The surface covered by this nanobody was the active-site pocket of the human prolyl isomerase FKBP1B, a hollow lined with aromatic and aliphatic side chains and rimmed by loops and charged residues.

Target sequence: MGVEIETISPGDGRTFPKKGQTCVVHYTGMLQNGKKFDSSRDRNKPFKFRIGKQEVIKGFEEGAAQMSLGQRAKLTCTPDVAYGATGHPGVIPPNATLIFDVELLNLE

Starting nanobody: QVQLVESGGGMVQPGGSLRLSCAASGFTIRGNHMSWVRRAPGKGPEWVSYIIVYGNREIYADSVKGRFTISRDNAKNTLYLQMNSLKPEDTALYYCARELLILKNSLDYWGQGTQVTVSS

The predicted pose of the binder on its target:
């Protein structure tokens, strides 16, 4: 797997996202050196996406699919499930591993 | 709801200047990565410039470096693109966009665009 999951706070351990459901999360995305590149918490607005629809970067989607409702976790995404060799100029370098602090707030 | 409204486009001679504005509502520009993207006739989208919320950095495509300047006015919740030394190749529909780097395509919302035409 290109994503590693480390629990920060446990969820209910039984309610997991199903393909097509809307995940409601707070997240902070960082480079390995701790530098932020994106955060829903800094915007004070939870982020919503449909799981299984390839709306978000692959490692984030794969990690979120393994989280239960209420869980907060650290996702470590290797480049092959993130921005790969291209990166995002000026923000995410080529071949960058990304770290996400993600909290699954709700499923809709 | 999120809205982005571009304005300030028009016709201009080569070498001329234009200033594009993008009025944002439903969110604050201060806390978000923002970009300008353009579509020339018959071509796909081309990234022009964006401003990064962390580190307050402005980044430009090579084709516009030294000629275009992105800026924002947080009090007016408005993004700007100052375009100088315009060339016919700059003719395009210019969009203001909000970026979320969690998204596969990075673009979250964009406006209707404002037309810039550079011709003799």
């Amino acid at each position: 797997m290109g994503v590693e999951i480390e629990t920060i706070s446990p969820g209910d351990g039984r309610t997991f996202p199903k393909k097509g459901q809307t995940c409601v999360v707070h997240y902070t995305g960082m480079l390995q050196n701790g530098k932020k590149f994106d955060s829903s918490r800094d915007r004070n607005k939870p982020f919503k996406f449909r799981i299984g629809k390839q709306e978000v970067i692959k490692g984030f989607e794969e990690g979120a699919a393994q989280m239960s409702l209420g869980q907060r976790a650290k996702l470590t995404c290797t480049p092959d499930v993130a921005y790969g060799a291209t990166g995002h100029p000026g923000v995410i370098p080529p071949n960058a591993t990304l770290i996400f602090d993600v909290e699954l707030l709700n499923l809709e | 709801q999120v809205q982005l409204v571009e304005s300030g486009g028009g016709m201009v001679q080569p070498g001329g200047s234009l200033r594009l504005s993008c009025a944002a509502s439903g969110f604050t520009i201060r806390g978000n990565h923002m970009s300008w993207v353009r579509r020339a006739p018959g071509k796909g989208p081309e990234w022009v410039s964006y401003i990064i919320v962390y580190g307050n950095r402005e980044i430009y495509a090579d084709s516009v470096k030294g000629r275009f300047t992105i800026s924002r006015d947080n009090a007016k919740n408005t993004l700007y693109l100052q375009m100088n030394s315009l060339k016919p190749e700059d003719t395009a529909l210019y969009y203001c966009a909000r970026e979320l780097l969690i998204l596969k395509n990075s673009l979250d919302y964009w406006g209707q665009g404002t037309q810039v035409t550079v011709s003799s």

All structures were computed, and each mutation's effect was inferred from a model's assessment of the interface, not measured. Numbering is sequential along each chain, not by an antibody scheme. Initially, CDR3 reached into the pocket while CDR1 and CDR2 lay along the rim. Each step mutated the template, meaning the best design so far.

The first step was Y54N in CDR2, where the tyrosine lay against the target's Lys36, Phe37, Asp38 and Asp42 and hydrogen-bonded to Asp42. The mutation was predicted to weaken binding and was dropped. Asparagine kept the hydrogen bond but lost the packing, suggesting that the ring's broad cover of the rim mattered.

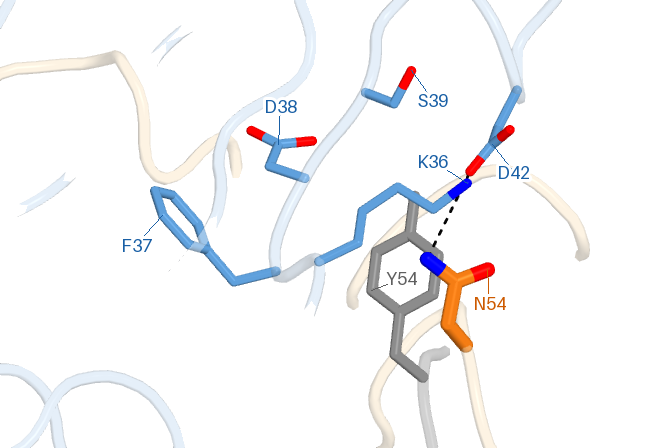
Y54N beside target Lys36, Phe37, Asp38 and Asp42, with the old side chain gray, the new one orange and target residues blue. In every panel, a dashed line is a polar contact in that particular model; a bond that most other predictions lack is treated as absent in the text.

Next, L107F changed a CDR3 leucine that had no steady contact with the target. It ranked about the same, so leucine stayed. Phenylalanine did not engage the target either, and contacts elsewhere were both gained and lost.

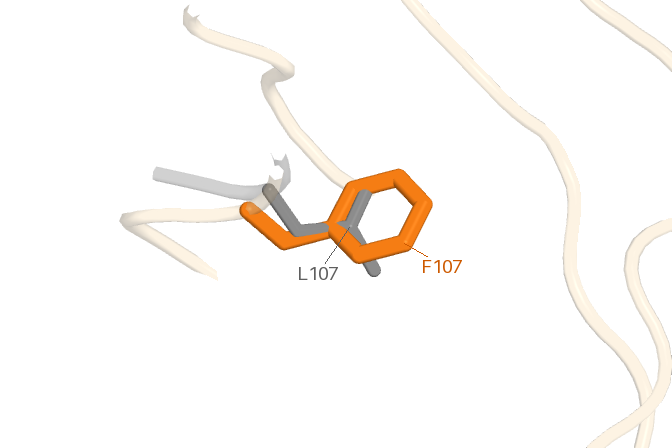
L107F, with no target residue near enough to draw.

I102V/K104R altered the tip of CDR3. Binder Ile102 sat among the pocket's Tyr27, Phe47, Val56, Phe60 and Phe100, while Lys104 made only a backbone hydrogen bond to target Glu55. The pair was predicted to boost binding and became the template. Valine preserved isoleucine's contacts, and arginine added packing against target Gln54, Val56 and Lys58, with hydrogen bonds to the backbone of the first two. Its guanidinium group, rich in donors, plausibly suited that exposed backbone, although neither mutation was tested alone.

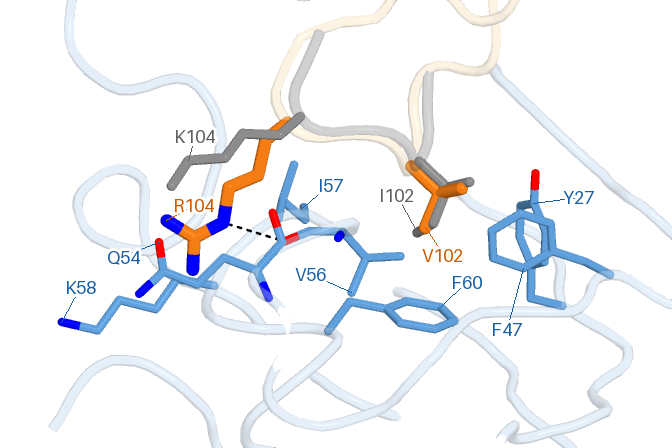
I102V/K104R amid target Tyr27, Phe47, Gln54, Val56, Lys58 and Phe60.

In CDR1, G31L replaced a glycine that only grazed target Arg43. This design ranked higher and was carried forward. Leucine rested against Arg43, probably exploiting the nonpolar stretch of that long side chain, which glycine could not cover.

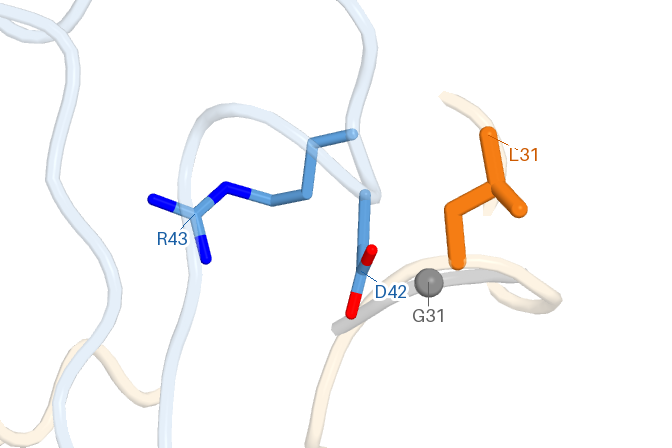
G31L next to target Asp42 and Arg43.

I52L moved the branch point of a CDR2 side chain touching target Val91. Predicted binding was essentially unchanged, and the template kept isoleucine. Leucine reached the same valine, so either shape seemed adequate.

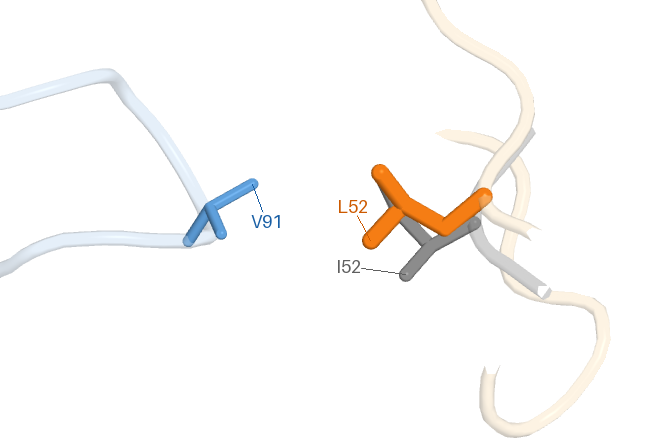
I52L beside target Val91.

G55E/S106G combined changes at CDR2 Gly55, which had no stable target contact, and CDR3 Ser106, which brushed target Tyr83 and His88. The pair was expected to hurt, though with some doubt, and was set aside. The new glutamate formed a salt bridge with target Lys35, but Gly106 made no steady contact and binder Glu99 lost its hydrogen bond to His88. An exposed salt bridge may have been too small a return for those losses; the two mutations' effects could not be separated.

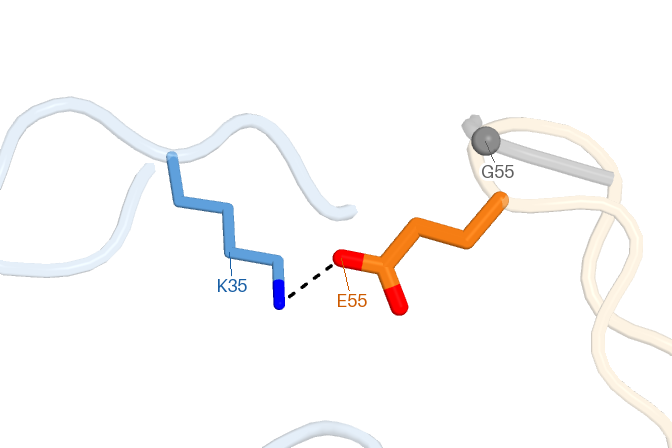
G55E beside target Lys35.

Y50L removed a CDR2 ring that leaned on target His88. The ranking hardly moved, and tyrosine was retained. Leucine only skimmed target His88 and Val91, while binder Ser106 gained a hydrogen bond to His88, which may have offset the lost packing.

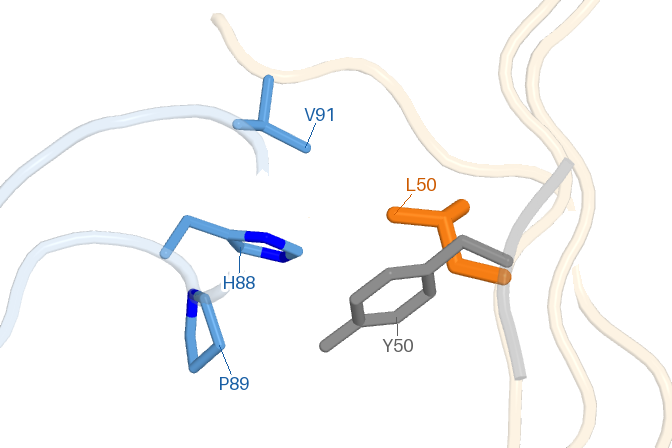
Y50L near target His88, Pro89 and Val91.

E99L exchanged the CDR3 glutamate that hydrogen-bonded to target His88. It was predicted to strengthen binding slightly and entered the template. Leucine packed against the histidine, which now took hydrogen bonds from binder Tyr50 and Ser106. The likely benefit was covering the ring without burying a charge, while neighbors met its polar needs.

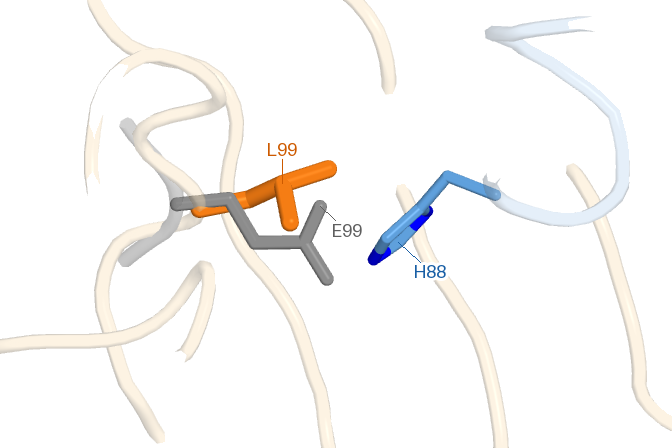
E99L alongside target His88.

S106W put a large ring in place of the serine, by then hydrogen-bonded to target Tyr83 and His88. It ranked level with the template and was not kept. Tryptophan lay against both residues and still bonded to Tyr83, so added packing apparently just balanced what serine had offered.

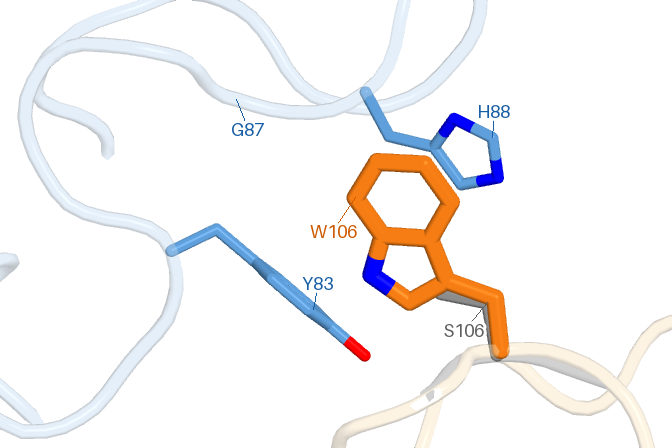
S106W with target Tyr83, Gly87 and His88.

E58K/S106L replaced the same hydrogen-bonding serine and reversed the charge of binder Glu58, which had no lasting target contact. The pair was expected neither to help nor to hurt, leaving the template as it was. The lysine found no partner, and leucine traded the hydrogen bonds for packing on target Tyr83 and His88. Again, bulk at position 106 seemed to bring no net advantage.

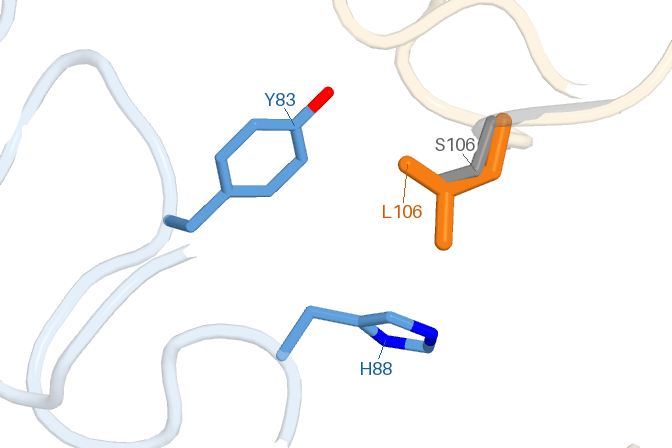
S106L beside target Tyr83 and His88.

L100I/S106G changed a CDR3 leucine resting on target Phe47 and removed the serine side chain bonded to Tyr83 and His88. Together they were predicted to boost binding, and both were adopted. Isoleucine still met Phe47, while glycine made only glancing contact. Target Tyr83 now bonded to the backbone of binder Val102 instead of Leu101, and Val102 regained a contact with target Phe100 that had lapsed along the way. The loop may have settled better into the pocket, but S106G had also appeared in a probably unfavorable pair, and neither mutation could be credited alone.

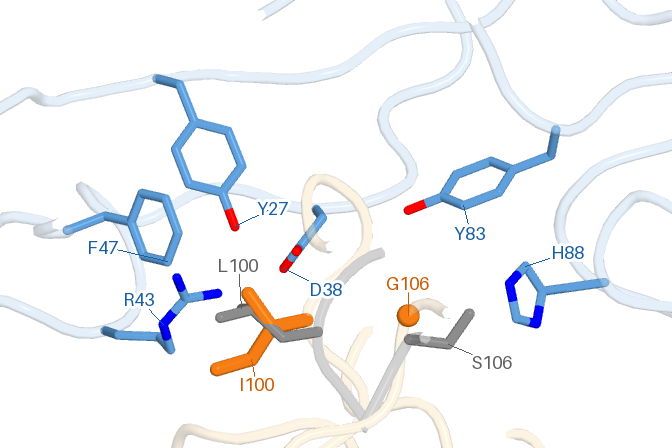
L100I/S106G among target Tyr27, Asp38, Arg43, Phe47, Tyr83 and His88.

L107Y returned to the CDR3 leucine that still lacked a steady target partner. The design ranked slightly higher and became the template. Tyrosine made no consistent contact either, although binder His33 gained a hydrogen bond to target Asp38. The contacts did not explain why tyrosine differed from phenylalanine, which had been tried on an earlier template.

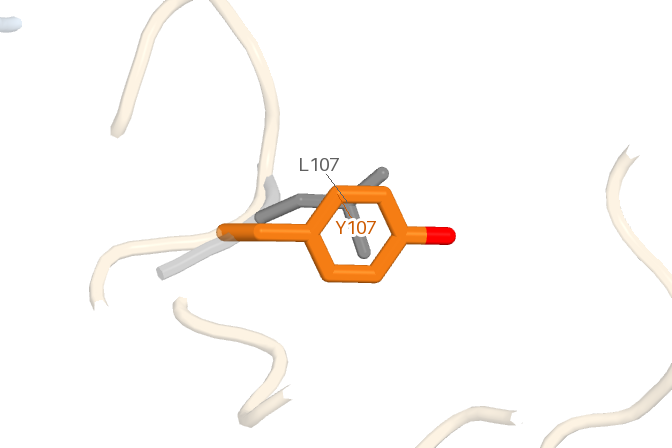
L107Y, with no target residue within drawing distance.

H33K/V102W involved CDR1 His33, hydrogen-bonded to target Asp38 and the Phe37 backbone, and binder Val102, seated in the aromatic pocket. The pair was predicted to diminish binding greatly and was rejected. The nanobody could no longer be placed reliably, so there were no new contacts to interpret. Tryptophan may have overfilled a space that accepted isoleucine and valine, or lysine may have disrupted the rim's hydrogen bonds, or both.

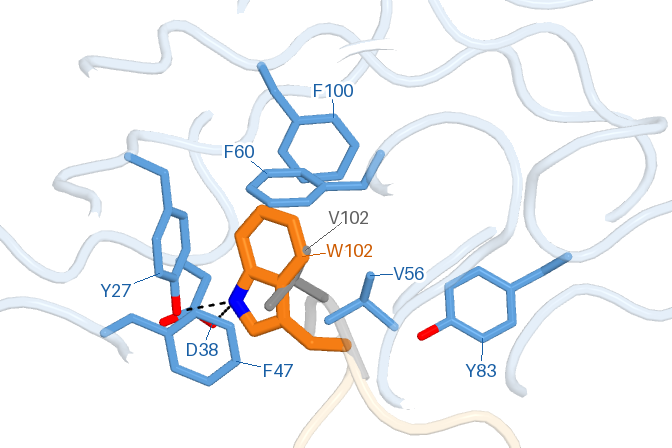
V102W with target Tyr27, Phe47, Val56, Phe60, Tyr83 and Phe100.

I29L/N56G changed one residue each in CDR1 and CDR2, neither in steady contact with the target. Predicted binding stayed about the same, and the template stood. The replacements also made no firm contact, consistent with peripheral positions.

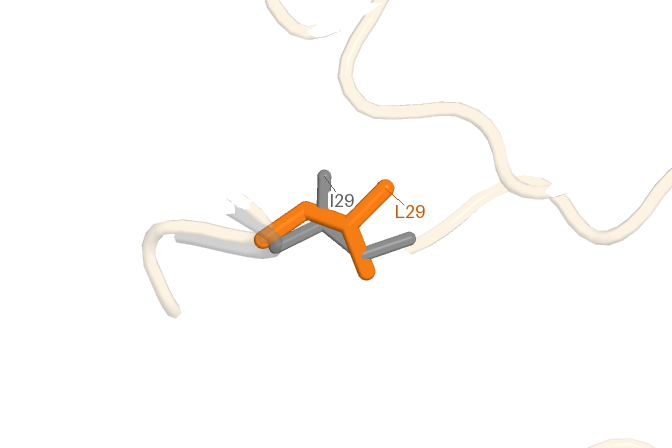
I29L, with no target residue close enough to show.

The best design overall carried G31L/E99L/L100I/I102V/K104R/S106G/L107Y. It ranked far higher than the starting nanobody, and its interface was predicted with confidence.

Final sequence: QVQLVESGGGMVQPGGSLRLSCAASGFTIRLNHMSWVRRAPGKGPEWVSYIIVYGNREIYADSVKGRFTISRDNAKNTLYLQMNSLKPEDTALYYCARLILVLRNGYDYWGQGTQVTVSS

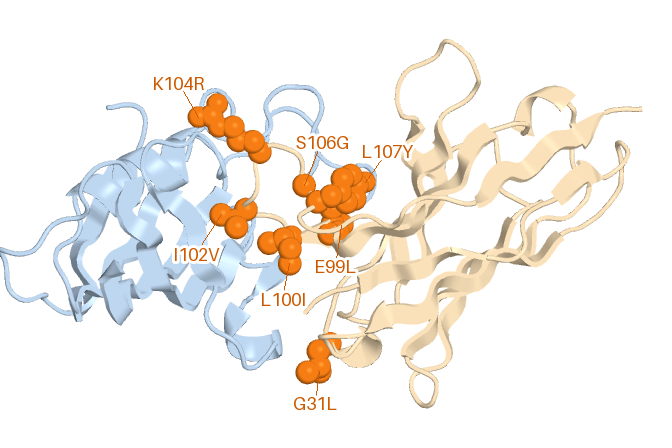
The whole final complex, with the target pale blue, the binder pale orange and side chains that differ from the start as orange spheres.

The predictions favored a binder that filled the FKBP1B pocket with an aliphatic CDR3 tip. Binder Ile100, Leu101, Val102 and Leu103 supplied the packing, with a compact branched residue at 102, while their backbone bonded to target Asp38, Ile57 and Tyr83. Around the rim, the preferred design placed Arg104 against target Gln54 and Val56, Leu31 against Arg43, and the ring of Tyr54 across Lys36, Phe37, Asp38 and Asp42. It also kept His33 as a polar partner for target Asp38, and leucine was mildly preferred to glutamate at binder position 99.

The predictions argued against trading the ring at binder position 54 for a small polar group and, most strongly, against combining a bulky residue at 102 with lysine at 33. Larger side chains at 106 earned nothing, and a design with a new salt bridge to target Lys35 probably ranked lower, so added contacts alone did not make a design better in these models.